# Designing a minibinder against a pentapeptide repeat protein

This site on a pentapeptide repeat-containing protein from Bacteroidota poses a problem of mixed chemistry. Leucines and aromatic rings lie among acidic and basic side chains, mostly on loops. A binder has to cover the nonpolar surface while compensating for any water it strips from the charged groups nearby.

Target sequence: MPKPIIEDQRFLDVDYGAQPLPTGTYENCTFINCSFAGADLGGRHFADCVFEHCDLSLAKTVETAFRTVSFQHCKMLGLRFEDCNPFLLAVDFADCTLNFSTFYQVKLKQARFRQCQLEEVDFTDAQLPDAVFAACNLQRAVFENTVLKNADFRTAYAYRIDPEQNQIRKAKFSLSGVAGLLGKYGIVIE

Starting minibinder, 66 residues: MEYEIKLNNGEVYNLTLSEAFSKLRKKISVEEYRELHAKFAPKYVKGVSKEEISKALSEAFNIVFQ

Predicted complex (target, then binder):
């Protein structure tokens, strides 16, 4: 039996850890001040959805689909985006905390992160061409074998990116932040 | 935050959680990595003691790096 389609709904103040979100496809839905902390989102599909002031930390995302989904003011600690369904995966984040989340081998064309905390996020083997990291804290974020062609780091801070282990052609850095490309050499920059 | 990781052979690492996982991932299967991350993520999110995390990481490293 096909799974239900839920369209054009607003969900407010729900604890989906206690009341599991029904399996289905959610199109043009908005989740406001909802908790998905530790919740099983496996197999749910979200298209053109917005999550505002939600907590999705440690949510299980096996085959979860996010197709043109915006997260705004969300707490999203320890998520594994590599477990998501990769077909048309498209997400953007504004004012979110994603510390210790992983994007291992994930492809996100033109990903946008704005005013996010991205401490210890793992981007190993990720493909992030044209990504924008606007005013993001990238302290201890991991970039290994990461495609960052044309990516914009001009307002990001605290990153360390080895230019020899990452594809950074035409990536943009501020003068004050470019030192983050030199960490491997152990030099002192004051 | 860095965690002290003590191997049985006397070696000591001081690594962030991400750095520790990066080293472990290179030596284990994808499925083993997912299980390890699932075990550790709640500890990170809930803020268990630094010592508790260090002990768990040391156990993992001693299994993987013998």
């Amino acid at each position: 039996m096909p799974k239900p389609i839920i369209e054009d709904q607003r969900f407010l103040d729900v604890d989906y850890g206690a009341q599991p979100l029904p399996t289905g496809t959610y199109e043009n839905c908005t989740f406001i001040n909802c908790s998905f902390a530790g919740a099983d989102l496996g197999g749910r599909h979200f298209a053109d959805c917005v999550f505002e002031h939600c907590d999705l930390s440690l949510a299980k995302t096996v085959e979860t689909a996010f197709r043109t989904v915006s997260f705004q003011h969300c707490k999203m600690l320890g998520l594994r985006f590599e477990d998501c369904n990769p077909f048309l995966l498209a997400v953007d984040f504004a004012d979110c905390t994603l510390n210790f989340s992983t994007f291992y081998q994930v492809k996100l064309k033109q990903a946008r992160f704005r005013q996010c905390q991205l401490e210890e996020v793992d981007f190993t083997d990720a493909q992030l061409p044209d990504a924008v990291f606007a005013a993001c804290n990238l302290q201890r974020a991991v970039f290994e074998n990461t495609v960052l062609k044309n990516a914009d780091f001009r307002t990001a801070y605290a990153y360390r990116i080895d230019p020899e282990q990452n594809q950074i052609r035409k990536a943009k850095f501020s003068l004050s932040g470019v030192a983050g490309l030199l960490g491997k050499y152990g030099i002192v920059i004051e | 935050m860095e965690y002290e990781i003590k191997l049985n052979n006397g070696e000591v690492y001081n690594l962030t959680l991400s750095e520790a996982f990066s080293k472990l991932r290179k030596k284990i299967s994808v499925e083993e990595y997912r299980e390890l991350h699932a075990k550790f993520a709640p500890k990170y999110v809930k803020g268990v003691s630094k010592e508790e995390i260090s002990k768990a990481l040391s156990e993992a490293f001693n299994i993987v790096f013998q």

The binder meets the target with two helices and the loop leading into helix 1. Each design makes one edit to the baseline, meaning the best design so far, and is compared with it. All structures and outcomes here are computed predictions about the interface, not measurements.

## Helix 1 and the far end of helix 2

The first design carries p.Arg25Gln in binder helix 1, where arginine forms a salt bridge with target Asp122, hydrogen bonds to Thr124 and lies against Tyr104 and Thr124. It ranks far worse than the baseline. The variant cannot be placed reliably on the target, so its contacts are unknown. Glutamine can hydrogen bond, but it is shorter and neutral, which suggests that reach or positive charge matters here.

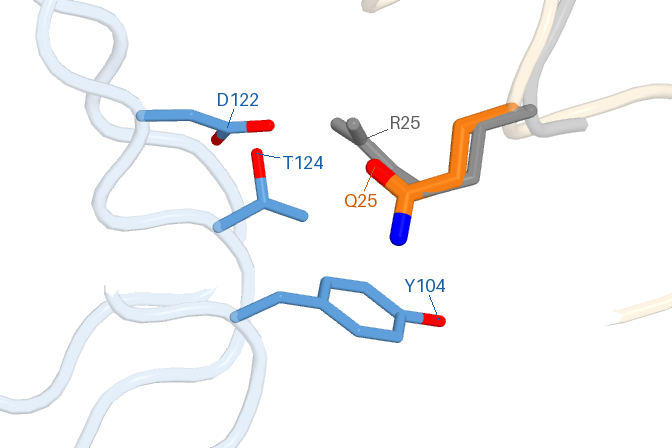
The p.Arg25Gln variant is overlaid on the baseline pose, with the old side chain in gray, the new one in orange and target Tyr104, Asp122 and Thr124 in blue. Each close-up shows one of several predicted models, with close polar atoms joined by dashes; the text follows the consensus of the predictions, so the two can differ.

In helix 2, p.Tyr44Val replaces a ring that rests against target Asn99 and Phe100. The ranking is essentially unchanged, and the edit is not kept. Valine still touches Phe100 but misses Asn99, and binder Phe21, His37 and Ala41 lose their packing against Phe100. The contacts do not explain why these losses cost so little.

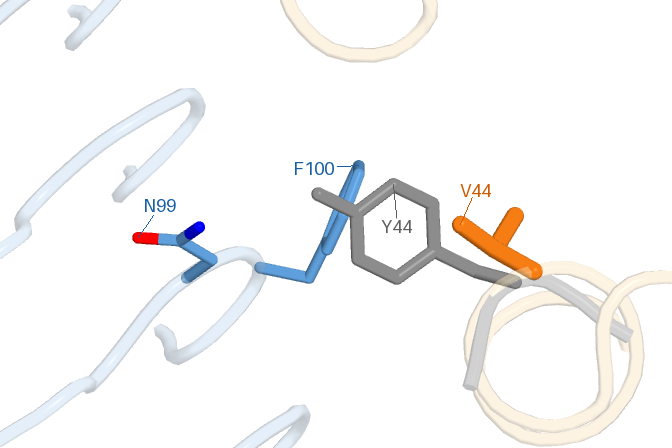
The edit p.Tyr44Val is shown beside target Asn99 and Phe100.

With p.Arg25Glu, the charge is reversed on the binder side chain that pairs with target Asp122 and touches Tyr104 and Thr124. The predicted effect is strongly negative. No dependable binding arrangement emerges. Losing the arginine is probably enough to account for this, as with glutamine, though repulsion from Asp122 may add to it.

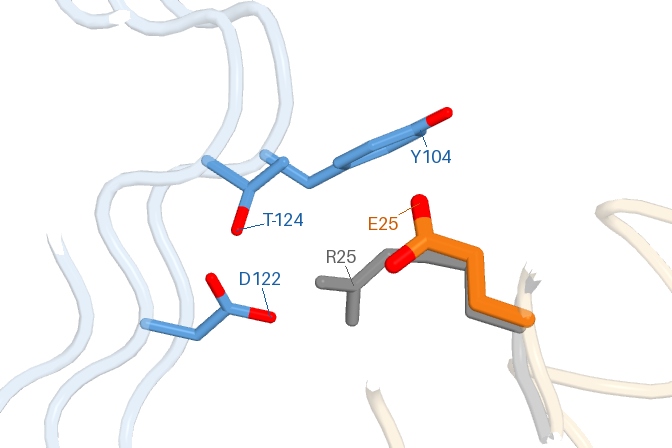
The p.Arg25Glu variant is superimposed on the baseline pose near target Tyr104, Asp122 and Thr124.

Binder Val45 sits against target Leu58 and Leu77, and p.Val45Tyr puts a large aromatic side chain in its place. The modelled interaction gets much weaker, and the binder's position becomes uncertain. A compact, nonpolar valine appears well matched to these leucines, whereas tyrosine may not fit without displacing the helix.

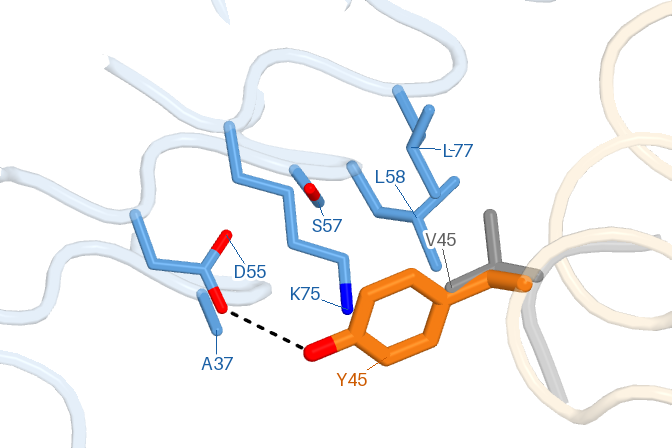
The edit p.Val45Tyr appears with target Ala37, Asp55, Ser57, Leu58, Lys75 and Leu77.

## Along the face of helix 1

The edit p.Lys26Gly removes a binder side chain that makes a salt bridge with target Glu144. This design ranks level with the baseline, which keeps its lysine. Glycine makes no persistent contact with the target, so the bridge seems to contribute little. An ion pair can be worth about as much as the interactions with water that it replaces.

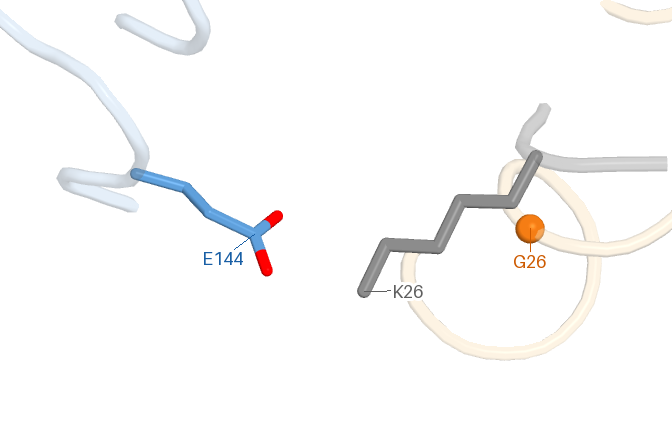
The edit p.Lys26Gly is drawn with target Glu144.

Next door, p.Arg25Val puts a short, branched hydrocarbon where the binder's arginine reaches target Tyr104, Asp122 and Thr124. The design ranks much worse and yields no trustworthy model of the complex. Neutral polar, acidic and nonpolar replacements have now fared alike. The likely explanation is that only arginine, among these, can both lie along the tyrosine ring and bring a positive charge to the aspartate.

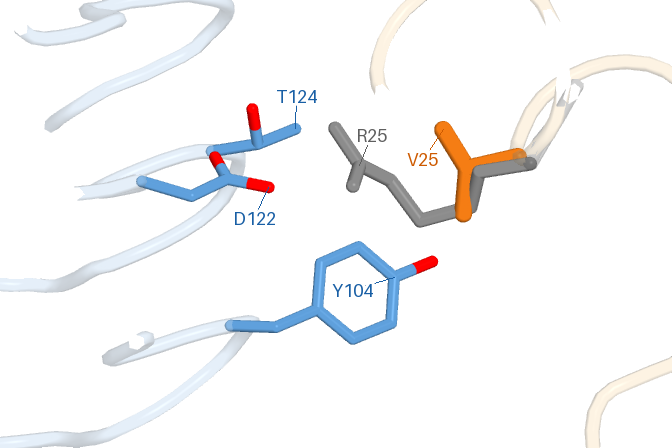
The p.Arg25Val variant is laid over the baseline pose, with target Tyr104, Asp122 and Thr124.

At the start of the helix, p.Leu17Met alters a binder residue that touches target Phe100 and hydrogen bonds through its backbone to Glu120. The predicted effect is neutral, so leucine stays. Methionine retains the Phe100 contact, but the backbone bond disappears, as does the hydrogen bond from binder His37 to target Arg80. A nonpolar side chain of similar size plausibly covers the ring about as well.

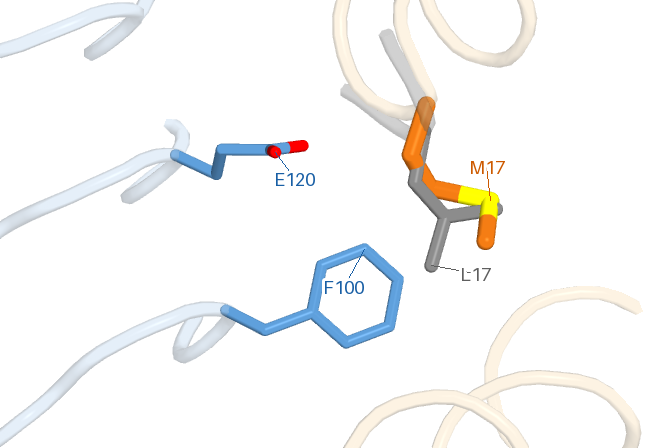
The edit p.Leu17Met is shown with target Phe100 and Glu120.

## Binder position 41 and the loop before helix 1

Binder Ala41, in helix 2, rests its methyl group against target Phe100, and p.Ala41Gly removes that group. The modelled interaction weakens sharply, leaving no well-defined placement for the binder. The methyl may fill a snug nonpolar space. Glycine also tends to destabilize helices, which could compound the loss.

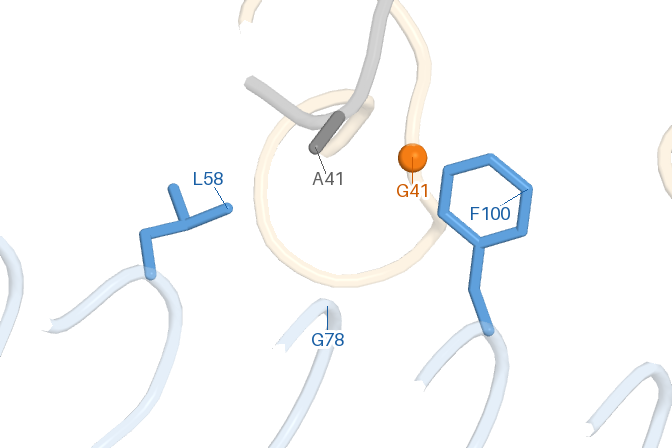
The p.Ala41Gly variant is overlaid on the baseline pose beside target Leu58, Gly78 and Phe100.

The edit p.Ala41Asp adds a carboxylate to the same methyl that meets target Phe100. This design falls far below the baseline in rank, and its geometry is too uncertain to read contacts from. Aspartate probably spoils the close nonpolar fit, adding both bulk and a charge that is costly to shield from water.

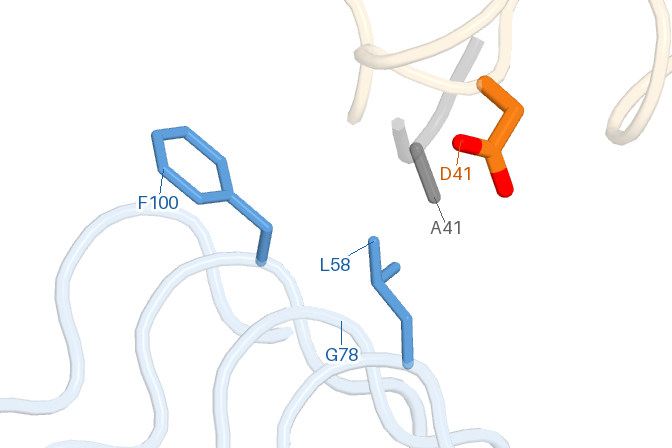
The edit p.Ala41Asp appears among target Leu58, Gly78 and Phe100.

In the loop, p.Thr16Ser trims a methyl group from a binder residue lying against target Arg140. The design ranks better and becomes the baseline. Serine touches Arg140 just as threonine does, so the contacts at this position do not explain the gain. The smaller, unbranched side chain might let the start of helix 1 settle more comfortably.

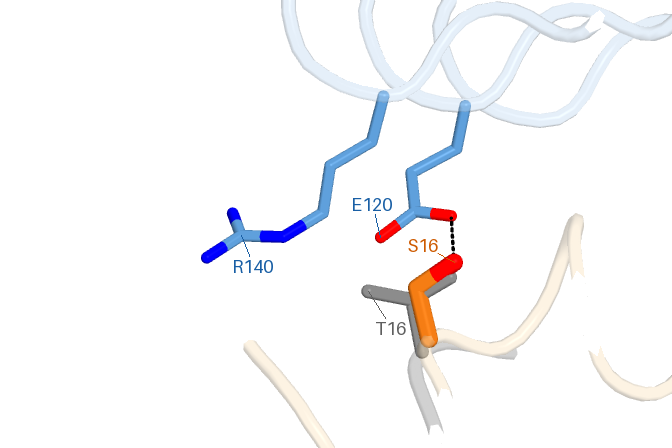
The edit p.Thr16Ser is drawn near target Glu120 and Arg140.

## Polar and nonpolar contacts of the two helices

With Ser16 now in the binder, p.Arg25Gln recurs, again replacing the arginine that engages target Tyr104, Asp122 and Thr124. The predicted effect is large and negative. Once more no reliable complex emerges, which suggests that the loop edit does not relieve the dependence on this arginine.

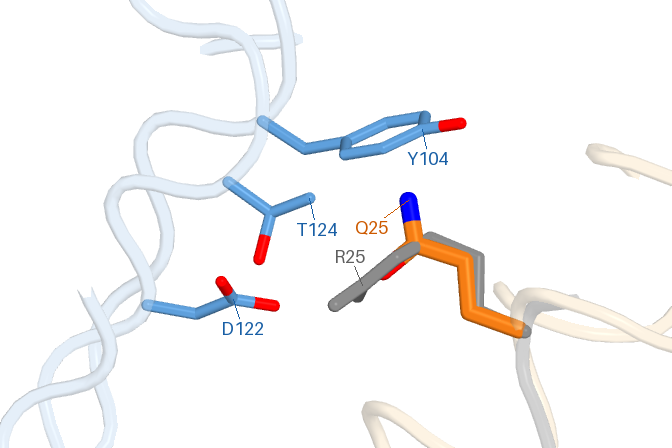
The p.Arg25Gln variant is superimposed on the pose of the Ser16 baseline, with target Tyr104, Asp122 and Thr124.

The edit p.Ser18Lys lengthens a binder residue near the start of helix 1. In the baseline, this serine sits against target Glu120, hydrogen bonds to it through both backbone and side chain, and also bonds to the backbone of target Arg140. The modelled interaction becomes far weaker, with no clear position for the binder. Although lysine could in principle pair with a glutamate, it is probably too long for this spot and cannot reproduce the hydroxyl's close hydrogen bonds.

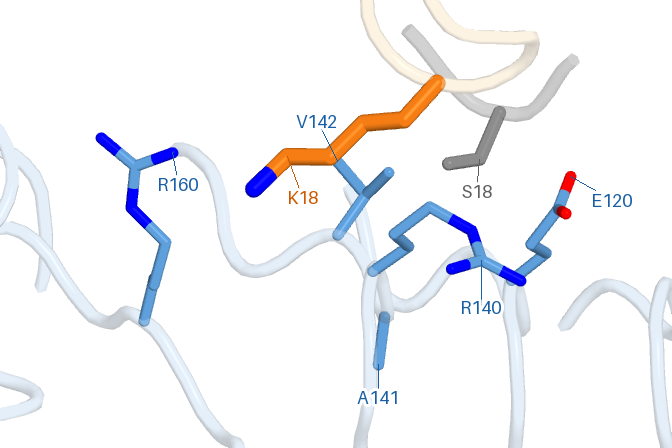
The edit p.Ser18Lys is shown with target Glu120, Arg140, Ala141, Val142 and Arg160.

Back in helix 2, p.Val45Asn places an amide where the binder's valine meets target Leu58 and Leu77. The result is a much worse ranking, and how the variant would sit is unresolved. Asparagine is close to valine in size, but leucine side chains offer it no hydrogen bonds. Together with the tyrosine result, this suggests that the position needs to be both compact and nonpolar.

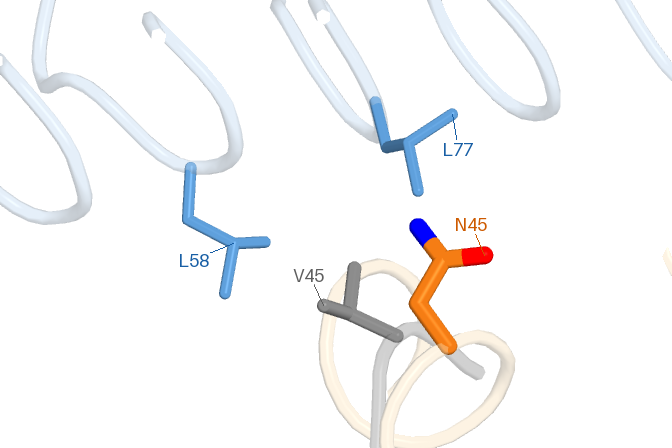
The p.Val45Asn variant is laid over the baseline pose next to target Leu58 and Leu77.

## The middle of helix 2

With p.Ala41Ser, the binder methyl that touches target Phe100 gains a hydroxyl. The design ranks far worse and gives no credible binding geometry. Since glycine and aspartate fare similarly, the position seems sensitive to both size and polarity. All three also favor helices less than alanine does, so packing may not be the whole reason.

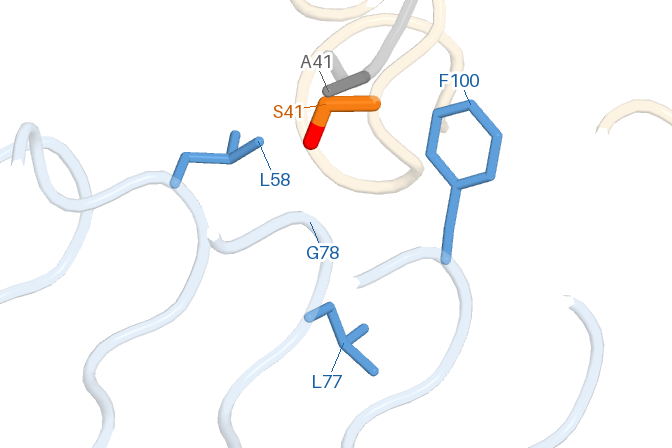
The p.Ala41Ser variant is overlaid on the baseline pose with target Leu58, Leu77, Gly78 and Phe100.

About one turn earlier in the helix, p.Ala38Asp replaces a binder alanine that has no consistent contact with the target. The modelled interaction gets much stronger, and the edit is kept. Asp38 forms salt bridges with target Lys60 and Arg80. Elsewhere, binder Arg25 gains a salt bridge with target Glu82 and gives up its hydrogen bond and packing with Thr124. The gain most likely comes from placing a carboxylate between neighboring basic groups, perhaps helped by the new Arg25 pairing.

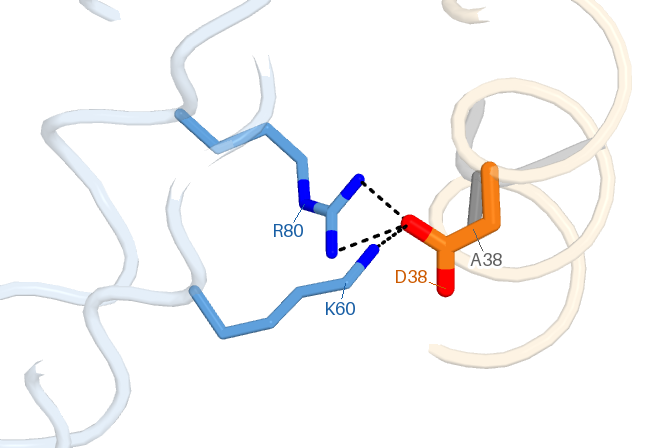
The edit p.Ala38Asp is drawn with target Lys60 and Arg80.

## The whole interface

The best design overall combines p.Thr16Ser and p.Ala38Asp. It ranks far better than the starting design, and its interface is predicted with confidence.

Final sequence: MEYEIKLNNGEVYNLSLSEAFSKLRKKISVEEYRELHDKFAPKYVKGVSKEEISKALSEAFNIVFQ

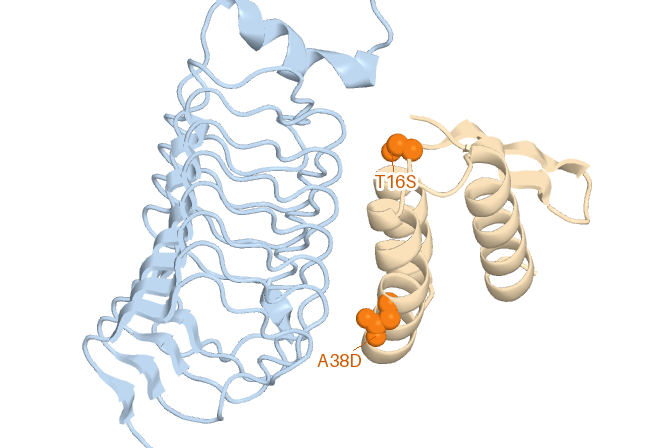
The final complex is shown with the target in pale blue, the binder in pale orange and the side chains changed by p.Thr16Ser and p.Ala38Asp as orange spheres.

Against the target's nonpolar patch, the predictions favor compact hydrophobic side chains: binder Ala41 on target Phe100, and binder Val45 on target Leu58 and Leu77. They disfavor polar groups at either position, glycine at 41 and a bulky ring at 45. Other binder residues around Phe100 have more latitude, since methionine at 17 and valine at 44 each leave the ranking about the same.

Around that patch, the predictions favor well-placed polar partners. These are arginine at binder position 25 for target Glu82, Asp122 and Tyr104, aspartate at 38 for target Lys60 and Arg80, and a small serine at 18 for target Glu120 and the Arg140 backbone. Serine is also preferred to threonine at binder position 16.

Opposite charge alone is a poor guide, since the salt bridge from binder Lys26 appears dispensable and lysine at 18 is strongly disfavored despite the nearby glutamate. The predictions favor keeping position 18 small, keeping the long, positive side chain at 25, and offering an acid where the target's basic residues are within reach.